# Editing a minibinder against an HTH asnC-type domain-containing protein

The starting design was an 89-residue minibinder that laid its first and third helices against an HTH asnC-type domain-containing protein. Every structure and binding outcome here was computed, and none was measured.

Target sequence: MPHIDDTDRRILRVMQEDGSLTVSEIAERVGLSQSPCSRRISRLTEEGIIRGKAIQLDRKKLGFDVIVLVRIKLTEHGRQALNVFQEAAMLIPEVQVIQLMLGEFDFNVRVVVRDMDHFQTLLREKLVMLPGVQEIQSTVILEEMKYTTSLPL

Starting binder: SKAKREEAFKQLLALLFAQGRQYLRILELIKEGKKEEGKKILEKMKENMKKVDEVYEKNKEDELVRAFYAHIKGQEKKMLKAIREAMAQ

Structure prediction before any mutation:
């Protein structure tokens, strides 16, 4: 059961648009004094609604030019096989997203790499070696028109 | 514990990836007629196989570690068989 009122929602909206705001700046924007605002932020963090803070980076300026969507089919589909694959795949730094799917493929995996040579090495040395892999289909993303972690609060 | 499982998986995954690289390099060396260089890498690969066993023994109470270990051992069998066959040619 969510414990979010309208004021909490306003705080979260402001924070997800600019994570660098101080408690004072957040409070001002949502019409609270600092103490009640601070208590709400602390509660939202303790309850796990605010999961943490991280900076956002420009991947291309840092030399990560290529994103690949990798669909993976496992030989077996029981809970143990899915869990073993998931645990191993979570540990690969180039893997940003792992999603369990319904359909022909079991997993959709988002991979960020520097270039296609990097992807080829990752595929040959790591992805095909993951436990239970039967088939891998790769689709290179040509352009990412919109990407956001923001929720429509 | 989750932390113990994660550490075991990190160690096993690193060893698995290393074995795969060693396997491919051994086959390449055999194809180039450099069987003795391939045998040296095979000995290093076998040392890594023992490290896999050591990680397993410390974590065998975890069902996912046991399943991952079984996968790795299956792959080791296949790779050793392929190497043996390539050496015989």
């Amino acid at each position: 059961m969510p414990h979010i009122d309208d004021t909490d929602r306003r705080i979260l909206r402001v924070m997800q648009e600019d994570g660098s705001l101080t408690v004072s700046e957040i409070a001002e924007r949502v019409g609270l004094s600092q103490s009640p605002c601070s208590r709400r932020i602390s509660r939202l963090t303790e309850e796990g609604i605010i999961r943490g803070k991280a900076i956002q980076l420009d991947r291309k300026k840092l030399g990560f030019d290529v994103i690949v969507l990798v669909r993976i089919k496992l030989t077996e589909h029981g809970r143990q096989a899915l869990n073993v694959f998931q645990e191993a795949a979570m540990l690969i730094p180039e893997v940003q997203v792992i999603q369990l799917m319904l359909g022909e493929f079991d997993f959709n995996v988002r991979v960020v790499v520097r270039d296609m040579d990097h992807f080829q090495t990752l595929l040959r040395e790591k992805l095909v070696m993951l436990p239970g892999v039967q088939e891998i289909q790769s689709t290179v993303i040509l352009e990412e028109m919109k990407y956001t972690t923001s929720l429509p609060l | 514990s989750k932390a113990k499982r994660e550490e075991a998986f990190k160690q096993l995954l690193a060893l698995l990836f290393a074995q795969g690289r060693q396997y491919l390099r051994i086959l390449e060396l055999i194809k180039e007629g450099k069987k003795e260089e391939g045998k040296k890498i095979l000995e290093k690969m076998k040392e890594n196989m023992k490290k896999v066993d050591e990680v397993y023994e410390k974590n065998k109470e975890d069902e996912l570690v046991r399943a991952f270990y079984a996968h790795i051992k299956g792959q080791e069998k296949k790779m050793l068989k392929a190497i043996r066959e390539a050496m015989a040619q």

On binder helix 1, F9 rested against target V84, E87 and A88, while E6, K10 and L13 gathered around target L91. Further along, L16 and F17 met target M129, and R21 and L24 reached target E125 and R124, respectively. Helix 3 used L64, A67, F68 and H71 to cover target Q80, N83, V84 and P131. Below, residues belong to the binder unless marked as the target's.

## 1. F17L and R21P

The F17L and R21P pair was predicted to be detrimental to binding. Leucine kept target K126 and M129 but fell short of target I92, which phenylalanine had reached. Proline gave up target E125, and E6 slipped off target L91. Reduced packing and proline's tendency to disrupt helices could both have contributed.

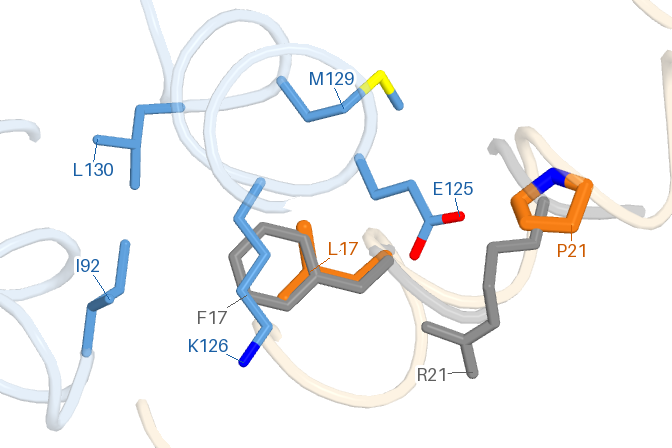
F17L and R21P near target I92, E125, K126 and M129, with old side chains gray, new ones orange and target residues blue. Dashes in these pictures mark polar contacts in a single prediction; the text counts only contacts that most of the models share.

## 2. F9I and F17M

Versus the running best, still the starting design, the F9I and F17M variant was predicted to be a far weaker binder. It could not be placed reliably on the target. Both aromatic rings on the contact face of helix 1 were gone, suggesting that hydrophobicity alone was not enough.

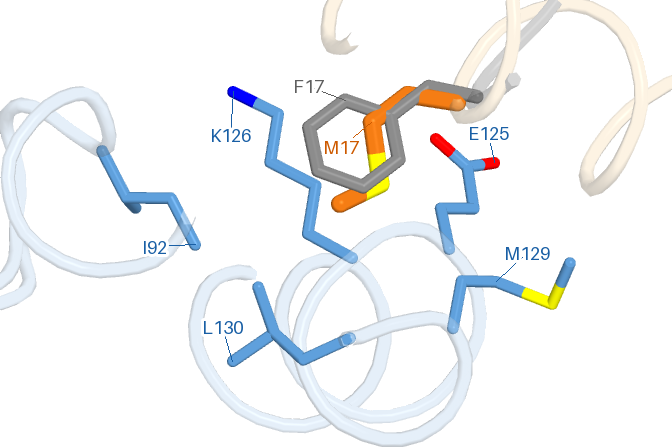
F17M beside target I92, K126 and M129.

## 3. F17W and F68V

F17W with F68V was expected to weaken the complex greatly. Tryptophan traded target M129 for target L91, while valine only grazed target V84 and P131, where F68 had nestled. E6 also lost target L91. A new hydrogen bond from H71 to the backbone of target M129 apparently could not compensate.

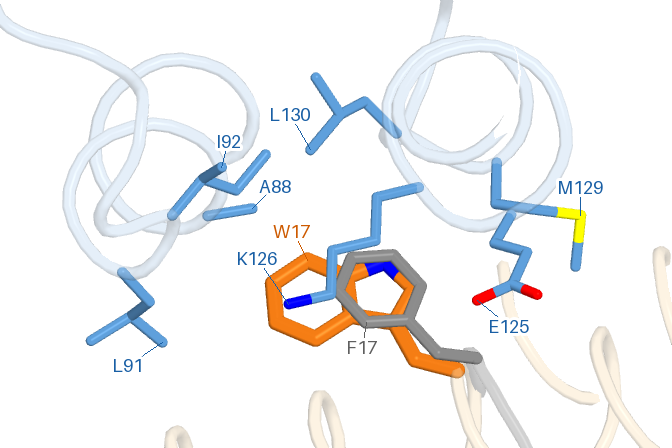
F17W among target L91, I92, K126 and M129.

## 4. F9W and L13D

What F9W and L13D produced was much weaker predicted binding, with no dependable bound arrangement. L13 had lain against target A88 and L91, nonpolar neighbours that would offer a charged aspartate little in exchange for its water. The bulkier tryptophan may also have fitted poorly.

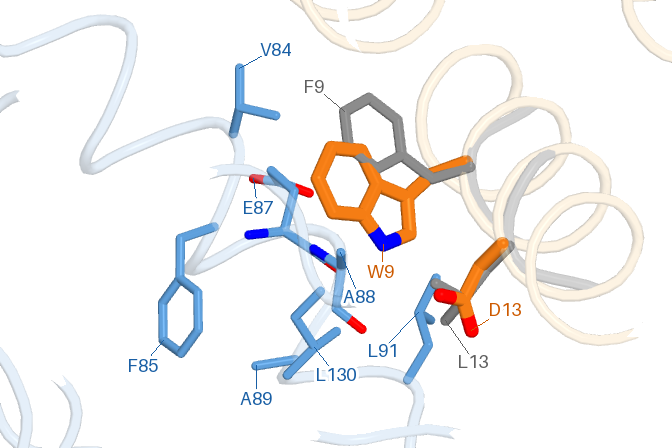
L13D and F9W laid onto the earlier design's pose, near target V84, E87, A88 and L91.

## 5. F9W and H71F

With F9W and H71F, recognition of the target was predicted to deteriorate sharply. The placement was too uncertain to show what became of the F9 contacts, or of H71's contact with target P131. This second setback cast suspicion on F9W, though it was never tested alone.

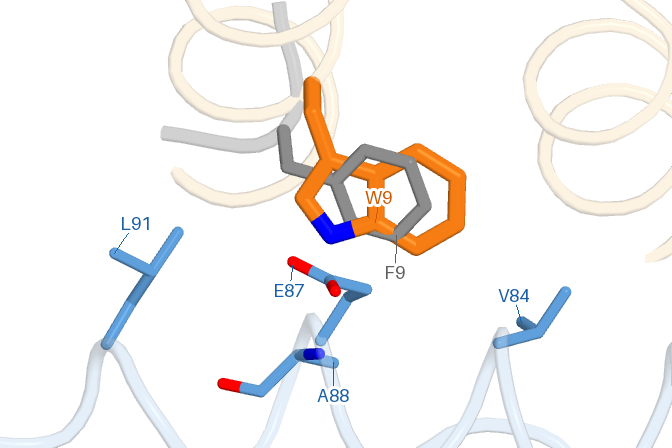
F9W beside target V84, E87, A88 and L91.

## 6. E6S and F68M

E6S with F68M amounted to a roughly neutral change in predicted binding. Serine let go of target L91, but methionine preserved the packing against target V84 and P131, plausibly because it is long and flexible. Elsewhere, F9 gained target L91, F17 gained target L130 and E63 gained target Q80. The starting design remained the running best.

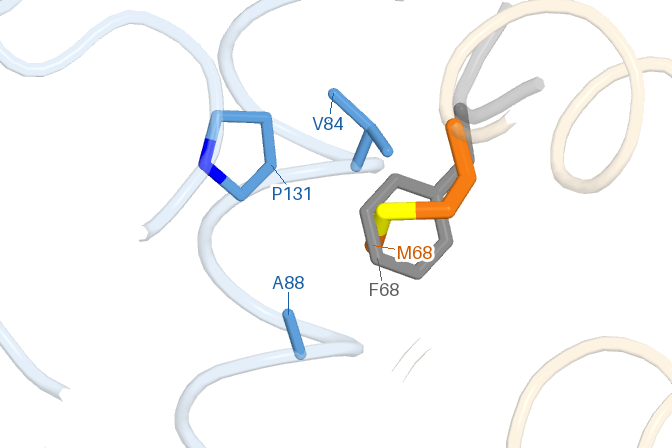
F68M with target V84, A88 and P131.

## 7. L13A and F17R

For binding to the target, L13A with F17R was computed to be highly detrimental, and no trustworthy complex emerged. Alanine shortened the side chain facing target A88 and L91. Arginine brought positive charge toward nonpolar target I92 and M129 and positive target K126, a likely mismatch.

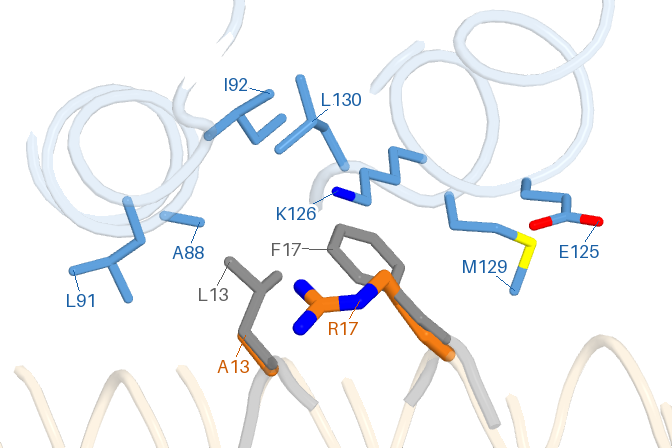
F17R and L13A near target A88, L91, I92, K126 and M129.

## 8. L24D and K34N

Against the running best, the L24D and K34N variant was predicted to be the stronger binder. L24 had leaned on target R124, whereas aspartate made no lasting contact, and loop position 34 had none before or after. Longer-range attraction between D24 and that arginine is conceivable, but the contacts do not explain the gain. Both edits were carried forward.

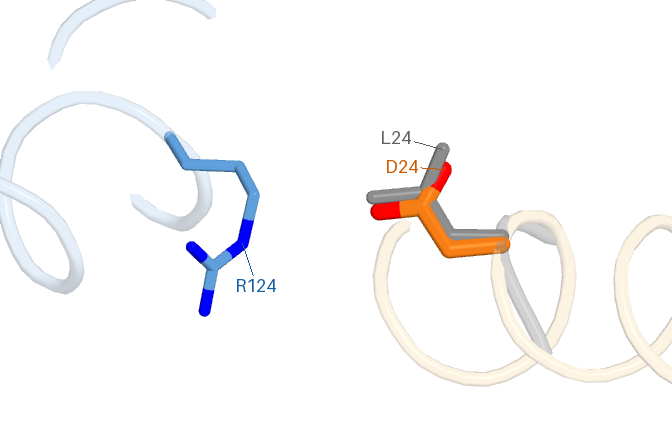
L24D beside target R124.

## 9. L13N and Y23H

L13N with Y23H was expected to strengthen the complex. In the running best, L13 touched target A88. Asparagine kept that contact and added a hydrogen bond to the same residue's backbone, which leucine's side chain cannot do. F68 also gained target A88.

Position 23 had no stable target contact in either form, making the hydrogen bond an attractive explanation, although neither edit was isolated. Both joined L24D and K34N in the running best.

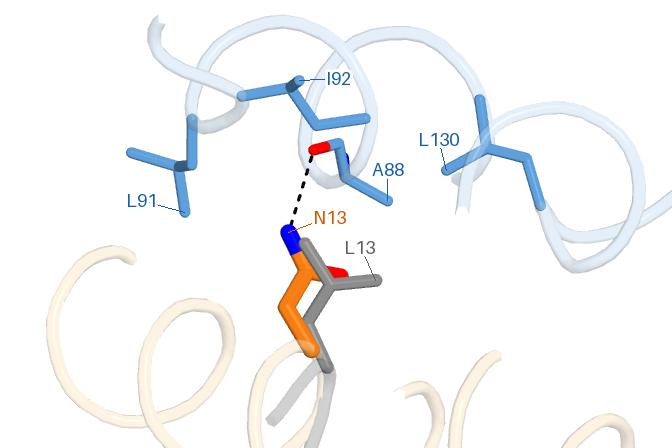
L13N with target A88, L91, I92 and L130.

## 10. F17L and E63D

F17L and E63D produced far weaker modelled binding and left the binder's position unresolved. E63 had only brushed target Q80, whereas F17 had spanned target I92, K126 and M129. Losing the ring seems the likelier cause, though the shorter acid may have contributed.

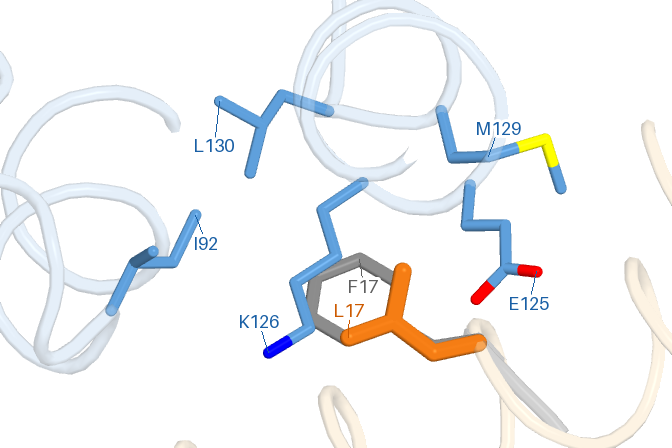
F17L overlaid on the earlier design's pose, near target I92, K126 and M129.

## 11. E6L and L64S

With E6L and L64S, target recognition was expected to deteriorate. L6 still met target L91, but serine merely skimmed target V84 and E87, where L64 had sat against target N83 and V84. R5 switched from packing to a salt bridge with target E87, F9 picked up target V84, and E63 settled against target Q80. Those gains may have been outweighed by the lost nonpolar bulk at 64.

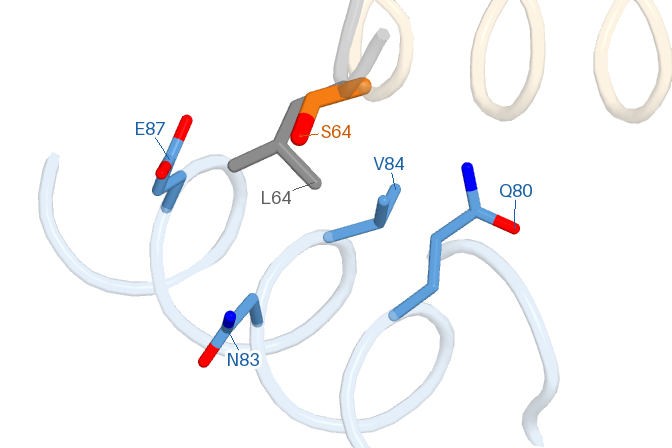
L64S among target Q80, N83, V84 and E87.

## 12. K10N and L64V

K10N with L64V was a large predicted setback, with no reliable docking. Both side chains became shorter, so they may no longer have reached target L91 and target N83 and V84, respectively. Asparagine and valine also suit helices less well than the residues they replaced.

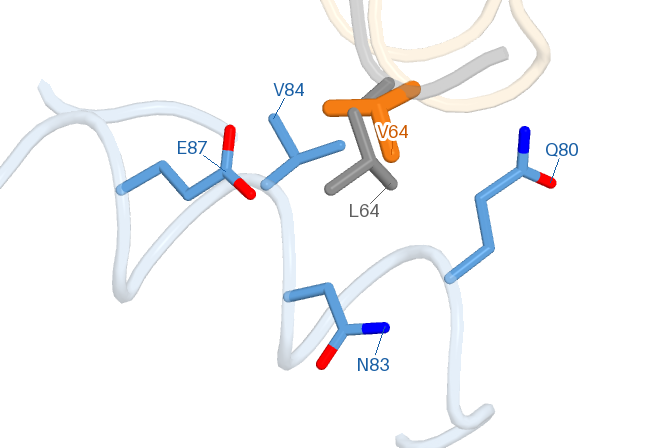
L64V near target Q80, N83, V84 and E87.

## 13. N13K and L64F

N13K with L64F was predicted to be very harmful to binding, and the new contacts could not be assigned. Lysine removed the compact amide that had bonded to the backbone of target A88, while phenylalanine may have crowded target N83 and V84.

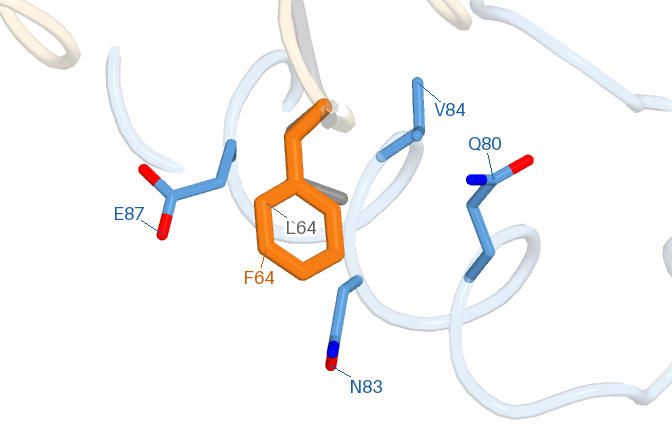
L64F laid onto the earlier design's pose, beside target N83 and V84.

## 14. F17M and F68L

Compared with the running best, the F17M and F68L variant was expected to bind far more weakly. It found no convincing placement. Both replacements were hydrophobic, but may have lacked the shape to match F17 around target I92 and M129, or the reach of F68 across target V84, A88 and P131.

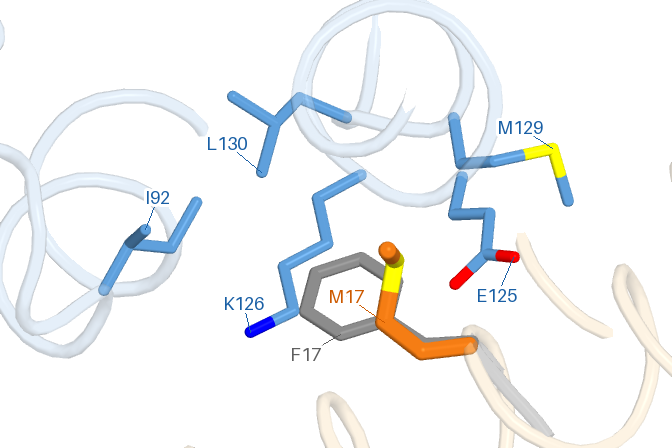
F17M superimposed on the earlier design's pose, with target I92, K126 and M129.

## 15. K10V and F17D

K10V with F17D was predicted to weaken the complex severely, leaving its geometry uncertain. Valine shortened the chain that had lain along target L91. Aspartate replaced a broad ring with a small charge, probably a poor partner for target I92 and M129.

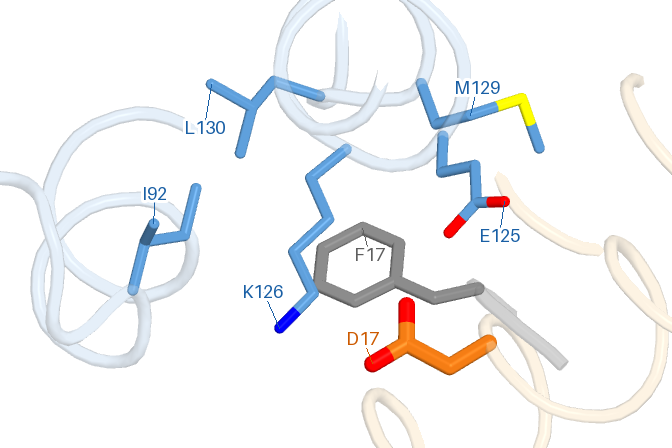
F17D near target I92, E125, K126 and M129.

## The final design and what the target wants

The best design overall was variant 9, carrying L13N, Y23H, L24D and K34N. It was predicted to bind better than the start, with a confidently modelled interface.

Final binder: SKAKREEAFKQLNALLFAQGRQHDRILELIKEGNKEEGKKILEKMKENMKKVDEVYEKNKEDELVRAFYAHIKGQEKKMLKAIREAMAQ

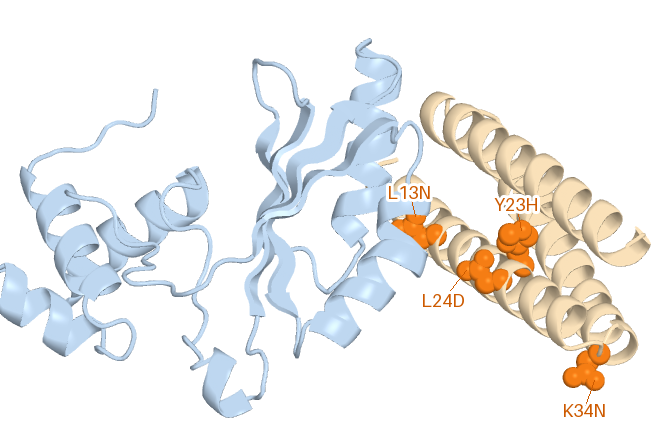
The final complex, with the target pale blue, the binder pale orange and side chains that differ from the start as orange spheres.

The predictions favor a nonpolar core: F17 against target I92, K126 and M129, F9 against target E87 and A88, L64 against target N83 and V84, and F68 across target V84, A88 and P131. Methionine appeared tolerable at 68. Every variant that replaced F9, F17 or L64 fared worse, though edits always came in pairs, so individual effects remain inferences.

Around that core, they favor well-placed polar groups: N13 and H71 hydrogen bonding to the backbone of target A88 and M129, respectively, and R21 forming a salt bridge with target E125. K10 is worth keeping against target L91, whereas packing at 24 appeared dispensable. They argue against charge at 13 or 17, proline within helix 1, tryptophan at 9 or 17, and small side chains at 64 or 68.